# Fitting a nanobody to a PemK/MazF family toxin

How does a binder grip a surface that mixes positive charge with greasy patches? This site, on a type II toxin-antitoxin PemK/MazF family toxin from Planctomycetia, has arginines and lysines that invite salt bridges, phenylalanines that offer nonpolar contact, and loops with exposed backbone. The binder is a nanobody, numbered sequentially along its chain, as is the target.

Target: MKLQRGDVVFLRFPFSDGTGSKVRPAVVVQSDRDNQRLESTIVVSITGNTRLVGKEPGHILVDVNTPEGKAAGLRFTSAVNTHGLFTLHTKLIEEHVGQLSPRLMAAVDATSKSGFVSEKTGK

Starting nanobody: QVQLQESGGGLVQAGDSLRLSCTTSGSISDFNNMGWFRQAPGEEREFGASISYTGYTSYADSVKGRFTISRDNAKNTVYLQMNSLKAEDTAVYYCAAEDEDSDGGEYGMDYWGQGTQVTVSS

Backbone model:
């Protein structure tokens, strides 16, 4: 378990009926301290849907045609969707493919804070 | 239910060009990405090129500079222009599409065409 905050991973989810599985890209947002002590981690989803980049603050572009985006390890230019936050067991991680830059992680943090807090207690 | 139909494959000589077409039965705007993968006999399917709904393109290193992906939204068609073809480009070429609601699974593709054969002779 060598997860670090900012790691880009692919996660395998079995379908609930057992007929197959779906792999989802995501970025680790759980602290390095918690990643070292827990068997679960917290991720935000990455989507190939770039339609809302520049229109919704919760969608952050990862452009694979830039050095920063190449470091993320994604095949397609994608968006981090900060509203797609999940807690998952680390055994569901199939592949580590790269890492988001400190600049992109700062953008993730800034937009996650504004969009997520209201769901904690039934706002 | 989404159907992808490839065309334009064939037998050519090294150095030649081909253009593959992929037409979808659904609206091309319903996909986050469309692209081309290829599979030589006995090998795993490999990524070739993709184009996003918003126009971002991506290419495998092995085809970069020689292949160009483009699309015509009015015709619900994606093209792969393949220039300077080499014997190692011989493969079945598959069109693929990522659904708007997909999380981008393995290589992000939910729908696949049946494939078109491209054979490049020396």
């Amino acid at each position: 378990m060598k997860l670090q905050r900012g790691d880009v991973v692919f996660l395998r989810f079995p379908f609930s009926d057992g007929t197959g599985s779906k792999v989802r890209p995501a970025v680790v947002v759980q602290s390095d301290r918690d990643n070292q002590r827990l068997e679960s981690t917290i991720v935000v989803s990455i989507t190939g849907n770039t339609r809302l980049v520049g229109k919704e603050p919760g969608h952050i572009l990862v452009d694979v045609n830039t050095p920063e985006g190449k470091a993320a390890g994604l095949r397609f230019t994608s968006a981090v969707n900060t509203h797609g936050l999940f807690t998952l067991h680390t055994k569901l991680i199939e592949e580590h493919v790269g890492q988001l830059s400190p600049r992109l992680m700062a953008a993730v943090d800034a937009t996650s804070k504004s969009g997520f807090v209201s769901e904690k207690t039934g706002k | 239910q989404v159907q992808l139909q490839e065309s334009g494959g064939g037998l050519v000589q090294a150095g030649d060009s081909l253009r593959l077409s992929c037409t979808t039965s659904g609206s091309i705007s319903d996909f986050n990405n469309m692209g081309w993968f290829r599979q030589a006999p006995g090998e795993e399917r490999e990524f070739g090129a993709s184009i996003s709904y918003t126009g971002y393109t991506s290419y495998a290193d092995s085809v970069k500079g020689r292949f160009t992906i483009s699309r015509d939204n009015a015709k619900n068609t994606v093209y792969l222009q393949m220039n300077s073809l080499k014997a190692e480009d011989t493969a079945v070429y598959y069109c693929a599409a990522e659904d708007e609601d997909s999380d981008g699974g393995e290589y992000g593709m939910d729908y696949w065409g049946q494939g078109t054969q491209v054979t490049v002779s020396s």

Every structure and binding effect here comes from computational prediction, not measurement.

At the start, the binder's CDR1 loop meets target G48, N49 and R51, CDR2 runs from target T50 to F76, and CDR3 reaches target V23, R24, R75 and F76. Each round makes one or two swaps in the parent, the best design so far.

## Y53E

Q: What does Y53E do in CDR2?

A: It is predicted to be harmless, but no help. The tyrosine rests against target R51, and glutamate keeps that contact while adding a salt bridge. Binder E100 loses touch with R51, however, so the gain and loss may cancel. The parent stays.

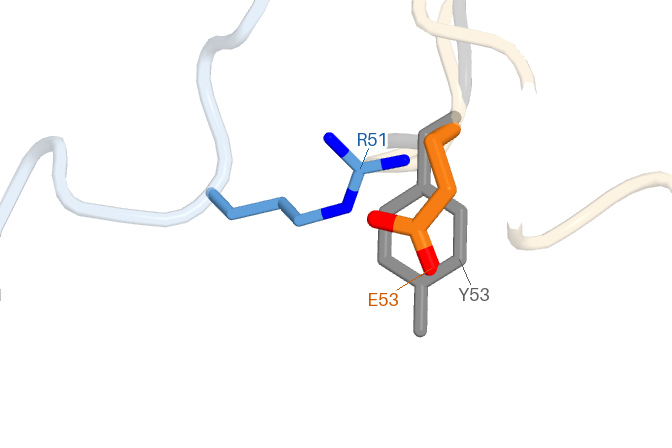
Y53E beside target R51, with the old side chain gray, the new one orange and target residues blue. Each close-up shows one of several predicted models, with close polar atoms joined by dashes; some don't hold up in repeat predictions, and the text doesn't count them.

## S58Y

Q: How does S58Y, also in CDR2, fare?

A: It ranks far worse. The serine hydrogen-bonds to the backbone of target R75, whereas the tyrosine variant cannot be placed reliably on the target. A large ring probably cannot fit where a small hydroxyl reaches the backbone.

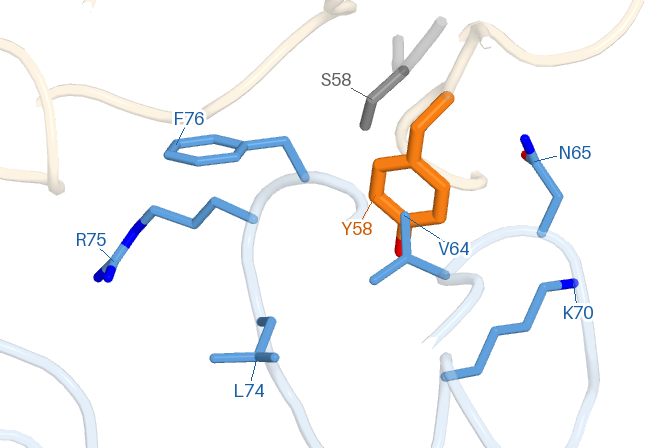
S58Y among target V64, N65, K70, L74, R75 and F76.

## N32Q

Q: What follows from N32Q in CDR1?

A: The variant is expected to be a much weaker binder. The asparagine lies against target G48 and N49 and hydrogen-bonds to R51. Glutamine offers the same amide one carbon farther out, yet yields no dependable pose, suggesting that reach matters here.

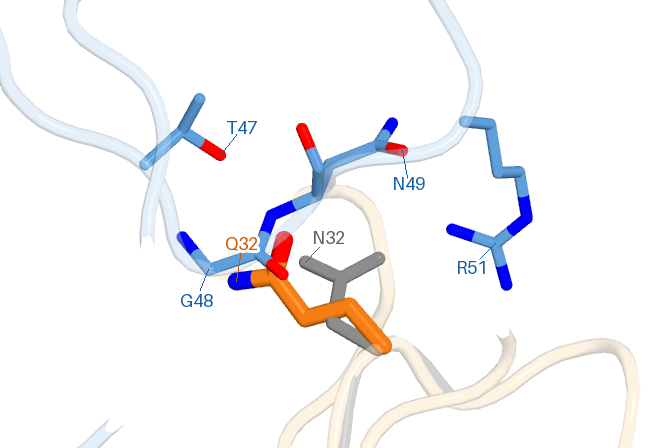
N32Q laid onto the parent's pose, near target T47, G48, N49 and R51.

## D30N

Q: What happens when D30N removes a CDR1 charge?

A: Predicted binding is essentially unchanged. Both residues only graze target R51, so this charge seems to contribute little despite the nearby arginine. The swap is not kept.

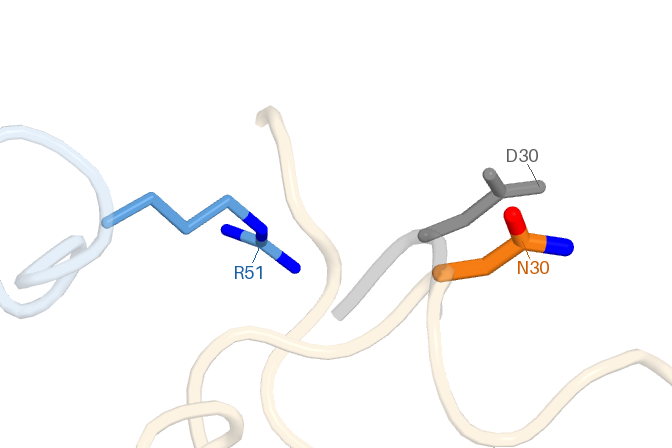
D30N near target R51.

## Y53R and E106D

Q: What comes of pairing Y53R in CDR2 with E106D in CDR3?

A: Together they are predicted to impair binding severely. In the parent, Y53 leans on target R51 and E106 brushes target V23; the variant has no trustworthy pose. Repulsion between the new arginine and R51 is plausible, but the shortened acid could also be responsible.

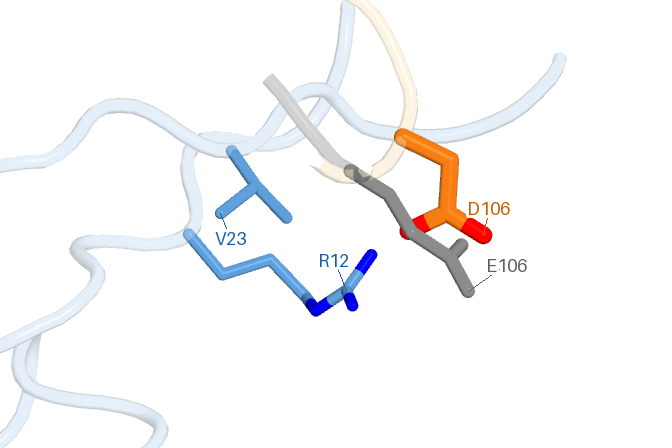
E106D near target R12 and V23.

## G104D

Q: How does G104D in CDR3 compare with the parent?

A: It ranks better and becomes the new parent. The glycine skims target V23, and the aspartate only skims R24. Elsewhere, binder N33 gains a hydrogen bond to the backbone of target G48. With so little direct contact, the benefit may come from loop shape or general attraction to a basic surface.

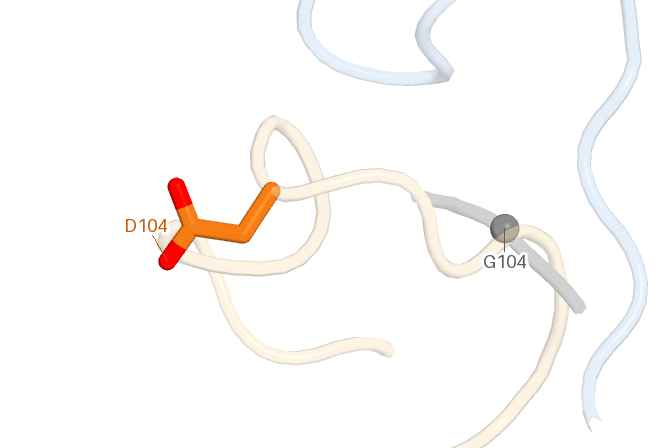
G104D, with the old binder laid onto the new pose and no target residue close enough to draw.

## D103A

Q: What is the effect of D103A next door?

A: The swap is predicted to be harmless, without displacing the parent. The aspartate now hydrogen-bonds to target T47, while alanine makes no lasting contact. Binder F47 also loses its contact with target R75. Neither interaction appears essential in this pose.

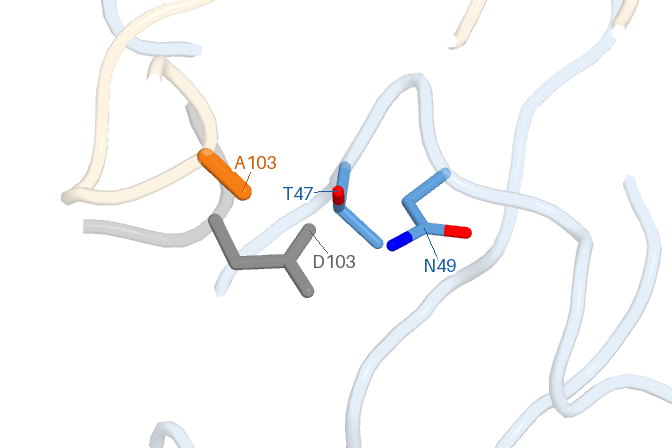
D103A near target T47 and N49.

## N33T

Q: Where does N33T in CDR1 leave the design?

A: It is a poorer predicted binder. Asparagine hydrogen-bonds to the backbone of target G48, which the shorter, branched threonine hardly reaches. A new contact between binder Y107 and target F10 apparently does not compensate.

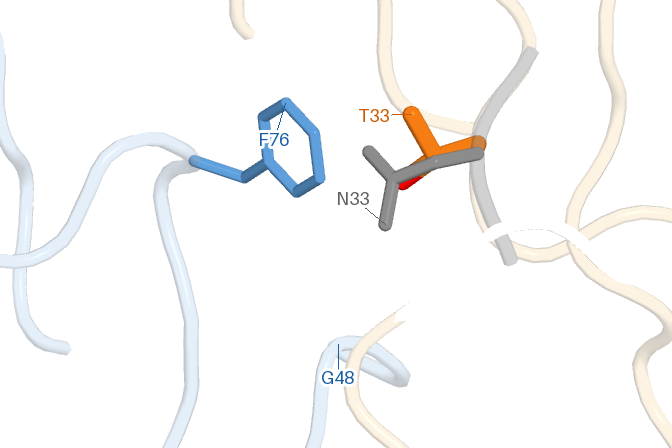
N33T near target G48 and F76.

## Y56N and T57Q

Q: How do Y56N and T57Q fare together in CDR2?

A: The pair is predicted to be very harmful. Y56 lies across target T50, L61 and T77, and the backbone of T57 hydrogen-bonds to target N65. The variant has no reliable placement. Losing the broad ring is a likely cause, though the swaps are not tested separately.

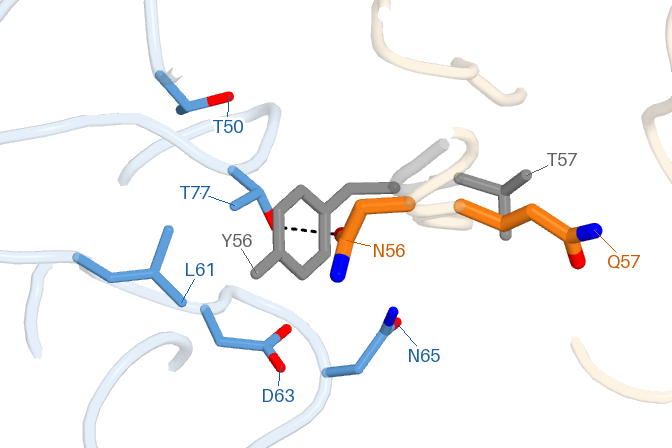
Y56N and T57Q near target T50, L61, D63, N65 and T77.

## N32Y

Q: What does an aromatic ring do in CDR1, with N32Y?

A: A much weaker binder is expected. Asparagine's fit against target G48, N49 and R51 gives way to an uncertain pose. Glutamine and tyrosine differ in chemistry but are both larger, which points to a tight space.

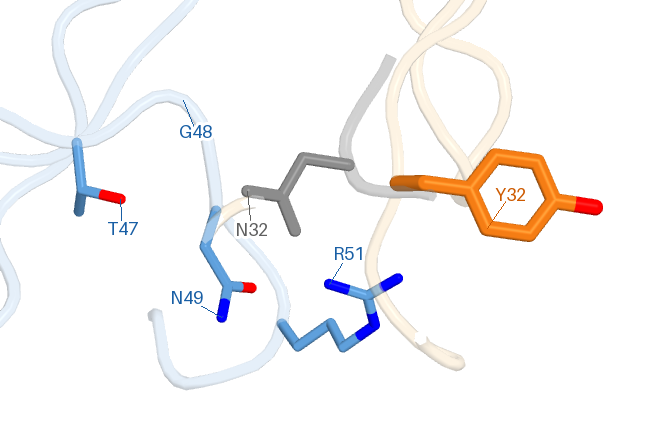
N32Y laid onto the parent's pose, near target T47, G48, N49 and R51.

## G108V

Q: What does G108V do in CDR3?

A: It ranks about level with the parent, which stays. Glycine lightly touches target F76, while valine settles against target V23. There seems to be room for a small nonpolar group, but filling it brings no predicted gain.

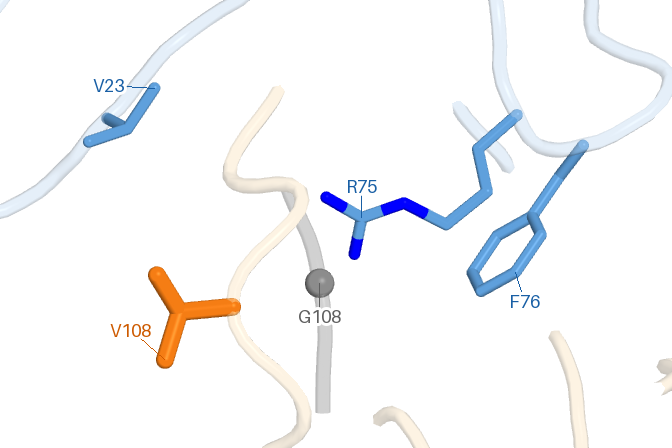
G108V near target V23, R75 and F76.

## F31Y and E98L

Q: What results from F31Y in CDR1 with E98L in CDR3?

A: The combination ranks far worse. The backbone of F31 hydrogen-bonds to target R51, but tyrosine retains only a glancing contact. E98 brushes target G48 and F76, and leucine keeps neither contact steadily. Either swap might disturb the loops; their effects cannot be separated.

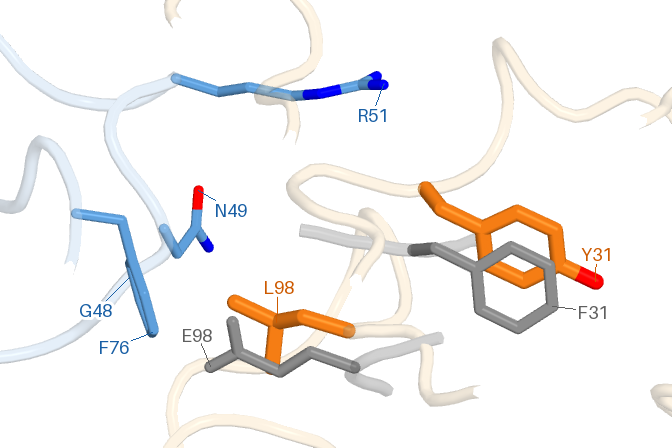
F31Y and E98L near target G48, N49, R51 and F76.

## T54I

Q: How does T54I in CDR2 turn out?

A: It is predicted to impair binding greatly. Threonine hydrogen-bonds to target T50 and sits against R51, while isoleucine leaves the complex without a credible pose. Both side chains are branched, so the missing hydroxyl or the added bulk is the likely reason.

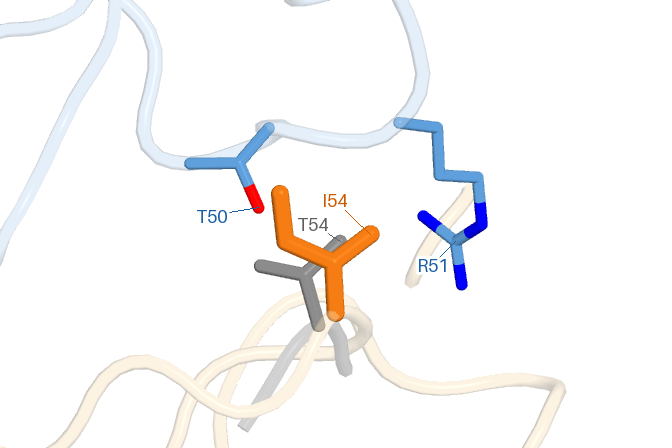
T54I beside target T50 and R51.

## S50N

Q: What about S50N, at the base of CDR2?

A: The variant is expected to be a stronger binder and takes over as parent. Serine and asparagine both rest against target F76. The slightly larger amide may fit the ring more snugly, but the contacts alone do not explain the gain.

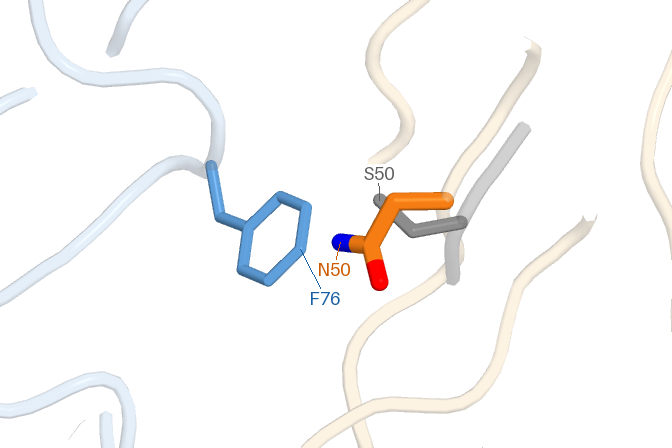
S50N beside target F76.

## D104G and E106Y

Q: What happens in CDR3 when D104G restores the glycine and E106Y adds a ring?

A: The pair is predicted to improve binding, and both swaps are carried forward. Position 104 goes from grazing target R24 to a backbone hydrogen bond with R75. Position 106 trades a salt bridge with target K22 for contact with F10 and R75, where a ring can meet both an aromatic face and an arginine.

The pose also shifts. Binder E100 leaves target R51 to form salt bridges with K22 and R24, binder D101 settles against R24, and binder N33 loses its bond to target G48. The gain may reflect this whole rearrangement, and neither swap can claim it alone.

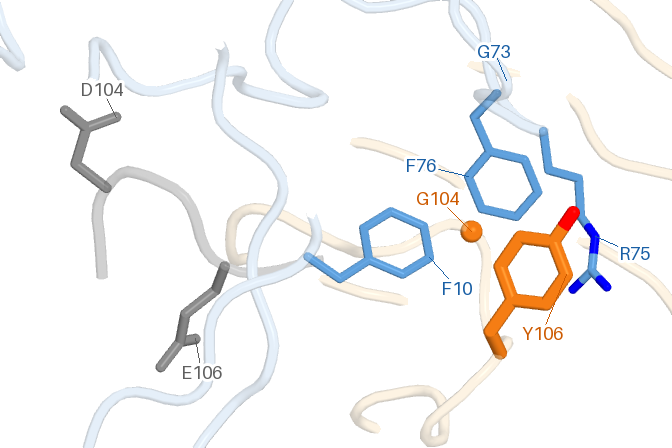
D104G and E106Y near target F10, G73, R75 and F76, with the old binder laid onto the new pose.

## Y107D

Q: How does Y107D fare in the same loop?

A: It makes a poorer predicted binder. Tyrosine contacts target F10 and V23 and hydrogen-bonds to E95. Aspartate instead forms a salt bridge with target R75, and the pose moves: binder E100 returns to target R51, giving up K22 and R24, and binder D101 loses R24 too. The new charge pair seems not to repay these losses.

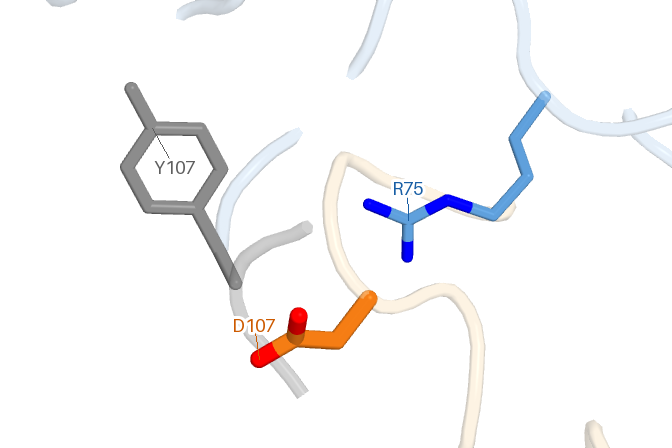
Y107D near target R75, with the old binder laid onto the new pose.

## G105Q

Q: What does a side chain at CDR3 position 105 do, with G105Q?

A: The swap is predicted to be harmful. Glycine only skirts target R75 and F76, whereas glutamine lies against R24 and hydrogen-bonds to it. Again the pose shifts, binder E100 exchanges its salt bridges for contact with target R51, and binder D101 leaves R24. Glycine may permit the loop shape those interactions need.

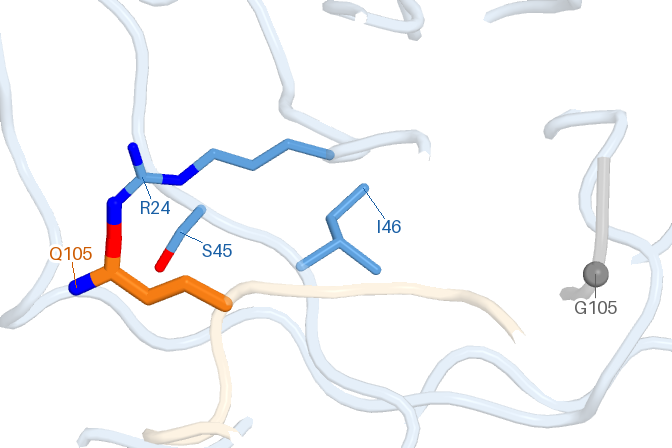
G105Q near target R24, S45 and I46, with the old binder laid onto the new pose.

## N50Y and Y106L

Q: What comes of N50Y in CDR2 with Y106L in CDR3?

A: The variant ranks far worse. The parent's N50 meets target F76 and its Y106 meets target F10 and R75, but the variant cannot be positioned with confidence. Crowding at 50, loss of the ring at 106, or both could be responsible.

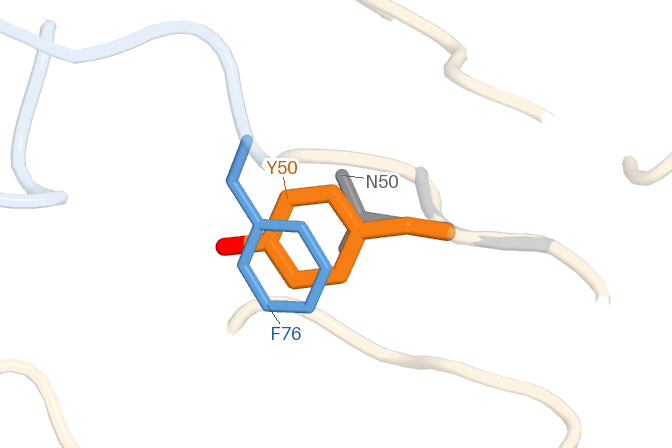
N50Y laid onto the parent's pose, beside target F76.

## What this target wants from a binder

The best design comes from round 15 and differs from the start only by S50N and E106Y, since G104D is reversed. It is a far better predicted binder than the start, with a confidently modelled interface.

Final nanobody: QVQLQESGGGLVQAGDSLRLSCTTSGSISDFNNMGWFRQAPGEEREFGANISYTGYTSYADSVKGRFTISRDNAKNTVYLQMNSLKAEDTAVYYCAAEDEDSDGGYYGMDYWGQGTQVTVSS

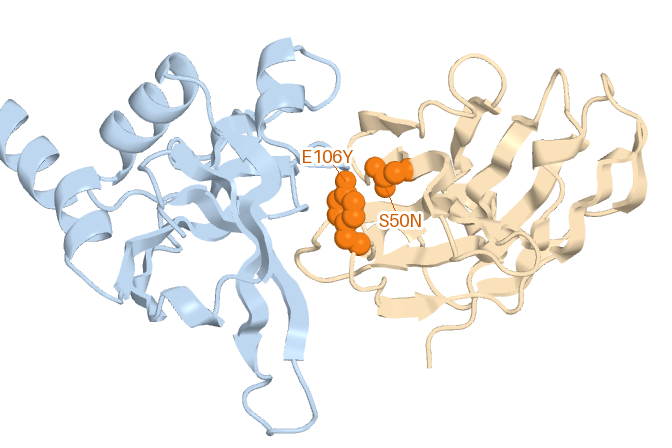
The final complex, with the target pale blue, the binder pale orange and the side chains that differ from the start as orange spheres.

In CDR1 and CDR2, the predictions favor compact polar side chains at close contacts: binder N32 at target G48, N49 and R51, binder T54 at target T50, and binder S58 at the target R75 backbone. They prefer asparagine at binder positions 33 and 50, beside target F76. Binder Y56, covering target L61 and T77, looks worth keeping, although it is changed only in a pair.

In CDR3, the favored arrangement has binder Y106 and Y107 against target F10, glycines at 104 and 105, and the acids E100, D101 and D110 facing target K22 and R24.

The predictions argue against larger side chains at binder positions 32, 54 and 58, and against swaps that pull CDR3 out of this arrangement. They give no automatic reward for acids on this basic surface: a new salt bridge or hydrogen bond can leave predicted binding unchanged, or weaker, when other contacts are lost along the way.